# Mutating a nanobody against an SDR family oxidoreductase

The target was an SDR family oxidoreductase from Chloroflexota.

Target sequence: MDIRHKVALITGAAKRVGRALALALAEDGCHVVVHYGRSEEAARQTVADIRAHGVRAWAVSADLGDEAALKTLVPFALQEGGRLDILINNASIFPPEDFLSADPDTWERVMRVNLKAPFLLSQAFARALPADRPGKIINLLDAVALRPQNHHFAYTISKAALASLTQATAHALAGRNIQVNGIALGAILPNINDDPALFERLAARIPAGRTGSPQDVVNAMRYLLRDADYVTGEIIRLDGGRHLV

Starting nanobody, numbered sequentially rather than by an antibody scheme: QVQLVESGGGLVQAGGSLRLSCAASGRISSNSTMGWFRRAPGKEREFVATIFWSSGTTFYTDSVKGRFTISRDHAKNTVSLQMNSLRPEDTAVYYCAAKEGDFFVLRPSQYDYWGQGTRVTVSA

Computed backbone of the complex, before any changes:
């Protein structure tokens, strides 16, 4: 669809991949609601940079594991933006734990943030969208959703479940002119606490011979939003072929 | 640099109404967010309502939707909370708060300025 003058809500949009997606939408003439958890200064900078592209932007803080806070996001976007056309579920948490060390409370929080929040936001988005208006939902997934591992066990399960949710939601919303797709990310950015040398060693295990970049994610998002109205329930693997080895 | 003073609290019977007022001394910037919070006995402060100073956009916690109305008056430099159909569960100290920036925030720790509070008691 034409995304100029449209309104997008991006979860986890203050930093990293979420910020890159938000800035690309701003460059394309889209207004952006920047959701963040606790990174207020990063959110302030991202909003300022979006507005520098000549579009409107807003920041909203919510703990996505808190259902009361979560429920404010779609109404906020509608009231401030006048419409909401695009939902990007990008926020997630990534606690380090194995199967035997996984804590039940951490498990519940991972499922609330990584799975239930995308479900509730997608439901609220679809209910608010006028029946004669097109809409887009993109879920940021992980290559581990299709190749599960013991490390980050709850996260891995949550992303596998989100892949299924993407397809089920796409089926439910196809008659509403809402496309629902996923981008399954490989190695795009190092984790904040990781040794950069470890991230570089990942490139040797990737058939493409390199890690990805936020621009690779931007390109996939732009395709799904602008040129993919007949694509729904699809998951694009953005991993340089790593899923093949 | 902003001082907030609440007024309008008191004792009211269930089903009654009160209007809280928050007077701000000092300049409220056009990109501020104003809010009402409350603290019931034995509980932590919780979000009640918020309003963007410039746009007038409002949000409410679920338990007060349809009963409470937040409003602002630029000329008087005030924020008000009209509380209708009051219930015993609404008994709390009510606090006015302000945050610099067009940021929608729900946690008390995210607000920069606080009033001293006004007590509301709703009797059965």

Every structure and outcome here was predicted by computer, and none was measured at the bench.

## 1. p.Thr33Ile + p.Gly101Thr

The variant p.Thr33Ile + p.Gly101Thr ranked far higher than the starting design and became the running best. Binder position 33, in CDR1, made no consistent target contact with either side chain. In CDR3, Gly101 had made none either, and Thr101 only grazed target Glu40 and Arg44.

Nearby, binder Phe103 gained packing against target Val47, binder Arg107 reached target Gly37, and binder Leu106 formed a backbone hydrogen bond with target Ser61. In CDR2, Phe52 and Thr57 lost packing contacts. CDR3 may have settled more snugly, but neither mutation could be credited alone.

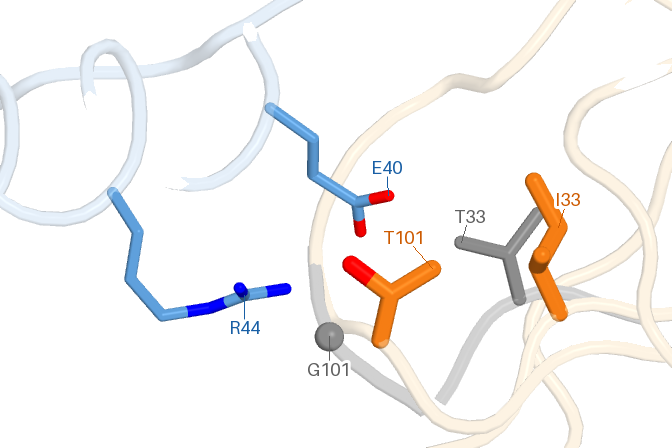
Mutations p.Thr33Ile + p.Gly101Thr with target Glu40 and Arg44, showing old side chains in gray, new ones in orange and target residues in blue. These views use one predicted model apiece and draw its polar contacts as dashes; the text follows the consensus of the predictions, so the two can differ.

## 2. p.Phe104Ile + p.Arg107Lys

Predicted binding was much weaker with p.Phe104Ile + p.Arg107Lys, and the running best stood. In CDR3, Phe104 had paired its backbone with target Ala59 and Ser61 while resting against Val60 and Phe76. Binder Arg107 had lain across target Gly37, Arg38 and Ser61 through Asp63. The variant could not be placed reliably, so its contacts were unknown. Losing the aromatic ring was a plausible cause, though not an isolated one.

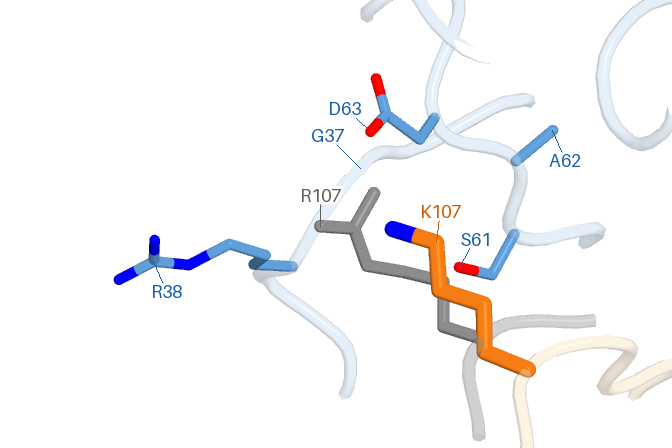
Mutation p.Arg107Lys with target Gly37, Arg38, Ser61, Ala62 and Asp63.

## 3. p.Phe59Thr + p.Arg107Ile

With p.Phe59Thr + p.Arg107Ile, computed binding went up, and both mutations were carried forward. In CDR2, Phe59 had covered target Thr72, Pro75 and Phe76, whereas Thr59 touched only Thr72. Binder Ile107 kept most of the arginine's packing but no longer put a positive charge beside target Arg38. Relief of that repulsion may have helped.

Target Arg44 also gained a hydrogen bond with binder Thr101 and a salt bridge with binder Asp102, while binder Phe103 picked up target Glu40.

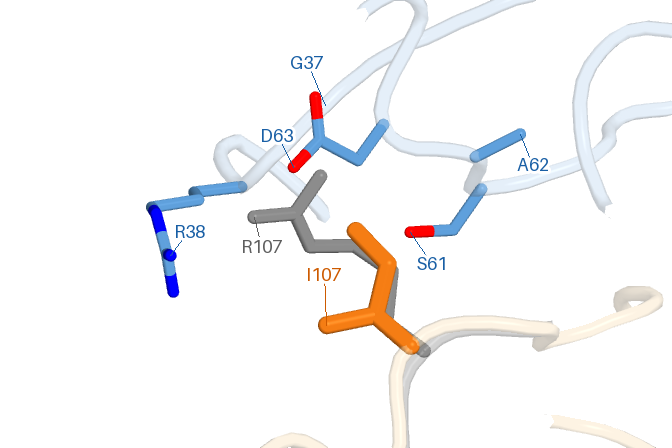
Mutation p.Arg107Ile with target Gly37, Arg38, Ser61, Ala62 and Asp63.

## 4. p.Leu106Trp + p.Ile107Asn

The CDR3 pair p.Leu106Trp + p.Ile107Asn made a far poorer predicted binder and was dropped. Binder Leu106 had sat against target Val60 and Ala69, with its backbone bonded to Ser61. No dependable arrangement emerged for the variant. Tryptophan may have fitted that space badly, or polar asparagine may have weakened the packing that Ile107 had supplied.

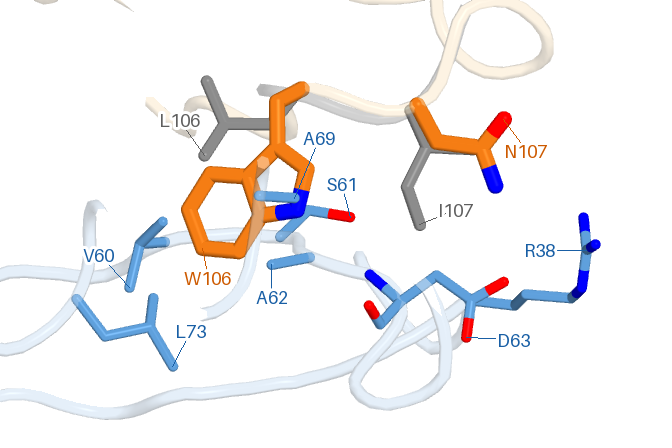
Mutations p.Leu106Trp + p.Ile107Asn, overlaid on the earlier pose, with target residues including Val60, Ser61 and Ala69.

## 5. p.Thr59Asn

The single mutation p.Thr59Asn ranked higher and entered the running best. This CDR2 position traded packing against target Thr72 for a hydrogen bond to target Gln79, further along the helical surface. Asparagine's amide can both donate and accept hydrogen bonds, which probably suited a glutamine partner. The gain came even though binder Phe103 lost touch with target Glu40, and binder Ile107 with target Asp63.

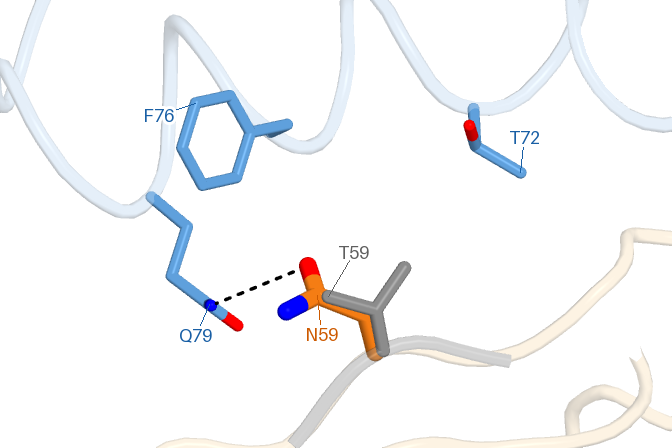
Mutation p.Thr59Asn with target Thr72, Phe76 and Gln79.

## 6. p.Val105Tyr + p.Gln110Asp

Computed binding went down sharply with p.Val105Tyr + p.Gln110Asp, so neither CDR3 mutation was kept. Binder Val105 had only brushed target Tyr36 and Ser61, but binder Gln110 had hydrogen-bonded to target Ser61 and the backbone of Gly37. The new complex was too uncertain to read. Aspartate, shorter and lacking an amide donor, may have failed to replace those bonds, and tyrosine's bulk could also have interfered.

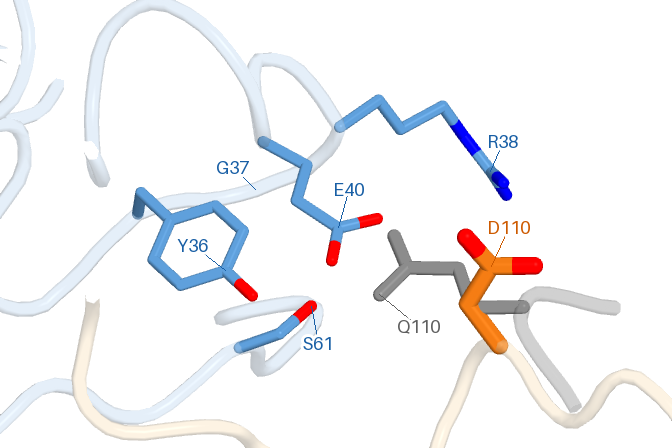
Mutation p.Gln110Asp, overlaid on the earlier pose, with target residues including Gly37, Arg38 and Ser61.

## 7. p.Leu106Asn + p.Ile107Glu

The variant p.Leu106Asn + p.Ile107Glu ranked far below the running best and was set aside. Binder Leu106 had packed against target Ala62 and Ala69, and binder Ile107 against target Gly37, Ser61 and Ala62. Although no trustworthy pose showed the new contacts, burying polar or charged groups costs them their bonds to water, and these small target residues probably offered little in return.

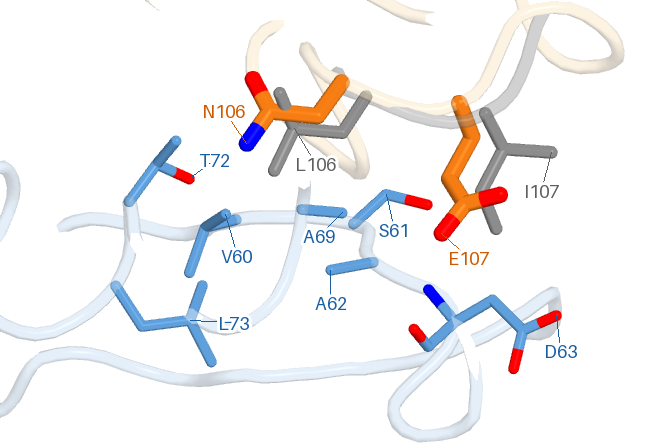
Mutations p.Leu106Asn + p.Ile107Glu, overlaid on the earlier pose, with target residues including Ser61, Ala62, Asp63 and Ala69.

## 8. p.Asn59Phe + p.Gln110Glu

Predicted binding was weaker for p.Asn59Phe + p.Gln110Glu, which was not retained. Restoring binder Phe59 recovered packing against target Thr72, Pro75 and Phe76 but gave up the bond to Gln79. Binder Glu110 replaced glutamine's hydrogen bonds with a salt bridge to target Arg38.

Elsewhere, binder Thr101 switched from target Arg44 to Glu40, and binder Asp102 lost its salt bridge with target Arg51. The new contacts, including extra packing by binder Phe103 and Val105, apparently did not repay the losses.

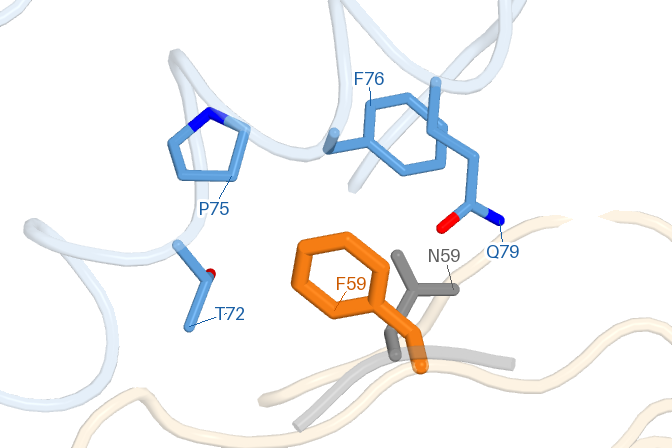
Mutation p.Asn59Phe with target Thr72, Pro75, Phe76 and Gln79.

## 9. p.Gln110Val

On its own, p.Gln110Val gave a poorer predicted binder, so glutamine stayed. Valine's side chain could not hydrogen-bond to target Gly37 or Ser61 and merely skimmed Arg38. Binder Asp102 again lost target Arg51, although binder Thr101 and Phe103 gained contacts with target Glu40, and binder Val105 with target Ser61. This isolated change suggested that the glutamine's hydrogen bonds mattered.

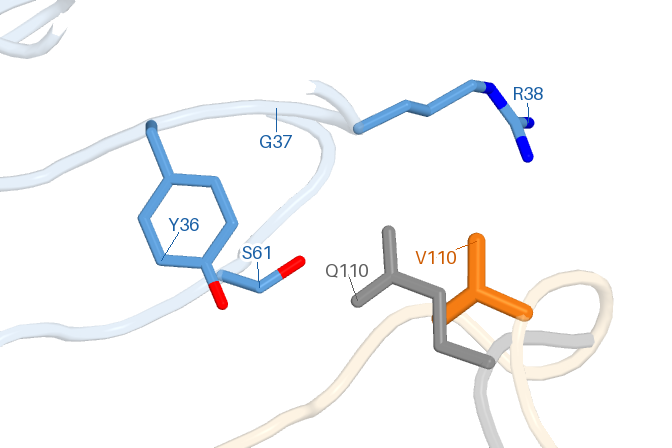
Mutation p.Gln110Val with target Tyr36, Gly37, Arg38 and Ser61.

## 10. p.Phe103Asn

The CDR3 mutation p.Phe103Asn sent computed binding far down and was discarded. The binder's ring had lain between target strand residues Tyr36 and Ala59 and helix residues Ala43, Arg44 and Val47. With asparagine, the prediction settled on no convincing complex. A small polar amide probably could not fill this largely nonpolar site, and here no second mutation shared the blame.

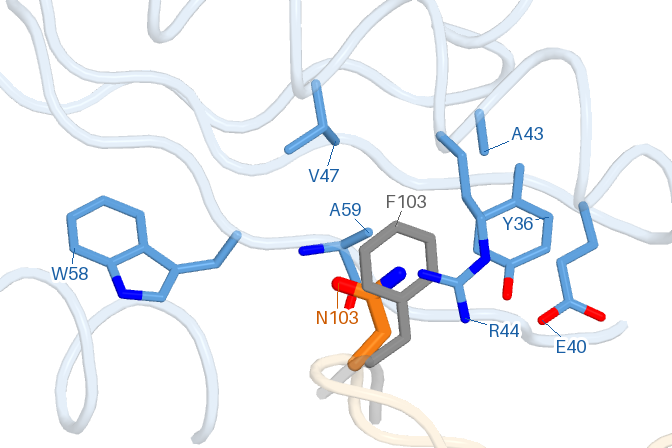
Mutation p.Phe103Asn, overlaid on the earlier pose, with target residues including Tyr36, Ala43, Arg44, Val47 and Ala59.

## 11. p.Phe103Pro + p.Gln110Met

Combining p.Phe103Pro + p.Gln110Met made predicted binding much weaker, leaving the running best unchanged. Proline removed the binder's ring from the site beside target Tyr36 and Val47, while methionine had roughly glutamine's length but lacked its amide. The variant's placement was unresolved, but lost packing and lost hydrogen bonds could both have contributed.

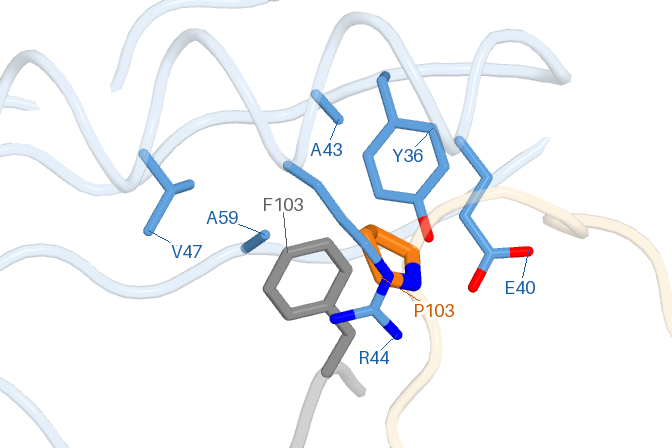
Mutation p.Phe103Pro, overlaid on the earlier pose, with target residues including Tyr36, Arg44 and Val47.

## 12. p.Thr101His + p.Leu106Ser

The variant p.Thr101His + p.Leu106Ser ranked far lower and was not carried forward. Binder Thr101 had hydrogen-bonded to target Arg44, and binder Leu106 had covered target Ala62 and Ala69. No new contacts could be assigned with confidence. Serine, like tryptophan and asparagine before it, may have been a poor match for a site suited to a medium aliphatic side chain, but each had come with another mutation.

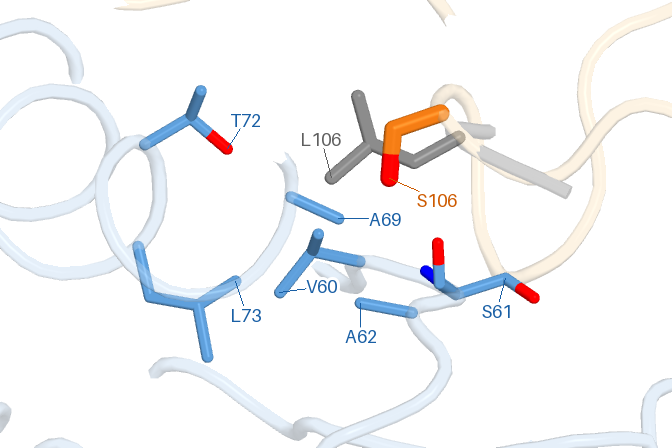
Mutation p.Leu106Ser, overlaid on the earlier pose, with target residues including Ser61, Ala62 and Ala69.

## 13. p.Asn59Lys + p.Gln110Asp

A much poorer predicted binder resulted from p.Asn59Lys + p.Gln110Asp, and the running best held. Charged groups replaced the binder's neutral amides, one of which had bonded to target Gln79 and the other to target Gly37 and Ser61. Disturbing both sites together may have been costly, though there was no reliable structure to confirm it.

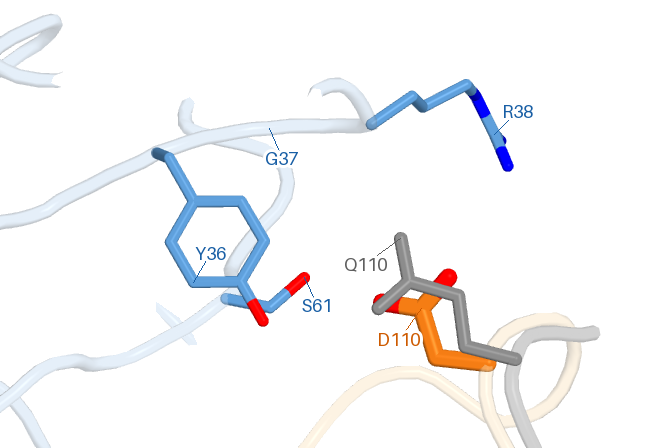
Mutation p.Gln110Asp, overlaid on the earlier pose, with target Tyr36, Gly37, Arg38 and Ser61.

## 14. p.Phe103Pro + p.Gln110Pro

With p.Phe103Pro + p.Gln110Pro, computed binding fell steeply, and both mutations were rejected. The binder lost the ring that had met target Tyr36 and Val47 and the amide that had reached target Gly37 and Ser61. Its position on the target became uncertain. Proline restricts the backbone, so CDR3 may also have changed shape.

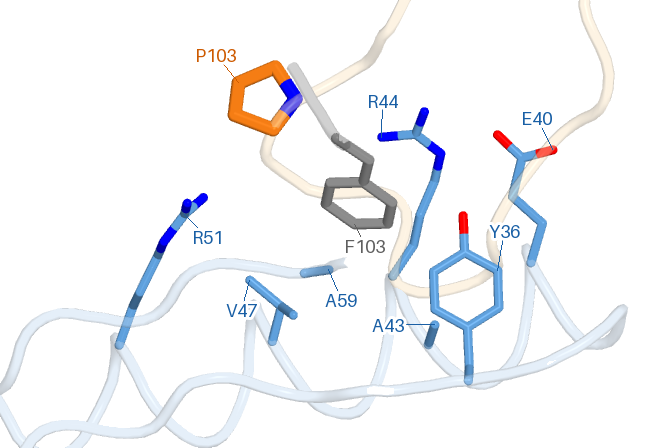
Mutation p.Phe103Pro, overlaid on the earlier pose, with target residues including Tyr36, Val47 and Arg51.

## The best design and what the target favored

Variant 5 was the overall best, carrying p.Thr33Ile + p.Phe59Asn + p.Gly101Thr + p.Arg107Ile relative to the start. It ranked far higher than the starting design, and its interface was predicted with confidence.

Final sequence: QVQLVESGGGLVQAGGSLRLSCAASGRISSNSIMGWFRRAPGKEREFVATIFWSSGTTNYTDSVKGRFTISRDHAKNTVSLQMNSLRPEDTAVYYCAAKETDFFVLIPSQYDYWGQGTRVTVSA

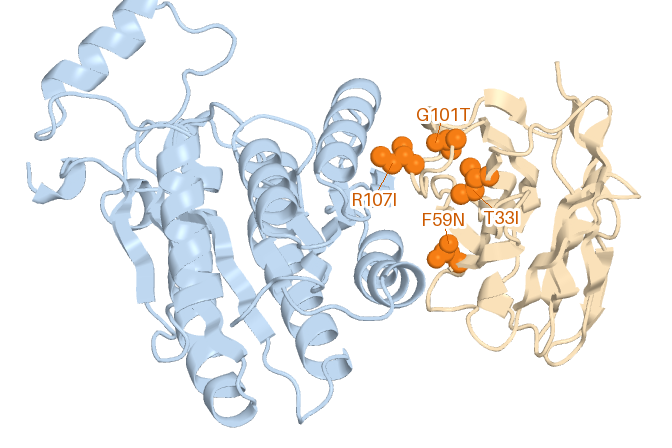
The whole final complex, with the target pale blue, the binder pale orange and side chains that differ from the start as orange spheres.

The predictions favored an interface carried by CDR3, with the backbones of binder Phe104 and Leu106 paired against the target strand holding Ala59 and Ser61. Around that pairing, they favored aromatic side chains at binder positions 103 and 104 and aliphatic ones at 106 and 107. Of these, only Phe103 was tested alone.

Polar contacts completed the site. Single mutations supported neutral amides at binder position 59, facing target Gln79, and position 110, facing target Gly37 and Ser61. The best design also matched binder Lys99 with target Glu40, binder Thr101 with target Arg44, and binder Asp102 with target Arg44 and Arg51, although their separate contributions were not tested.

The predictions argued against removing the ring at binder position 103 or the amide at 110. More tentatively, they disfavored polar or oversized residues at 106 and polar or charged ones at 107, including a positive charge beside target Arg38.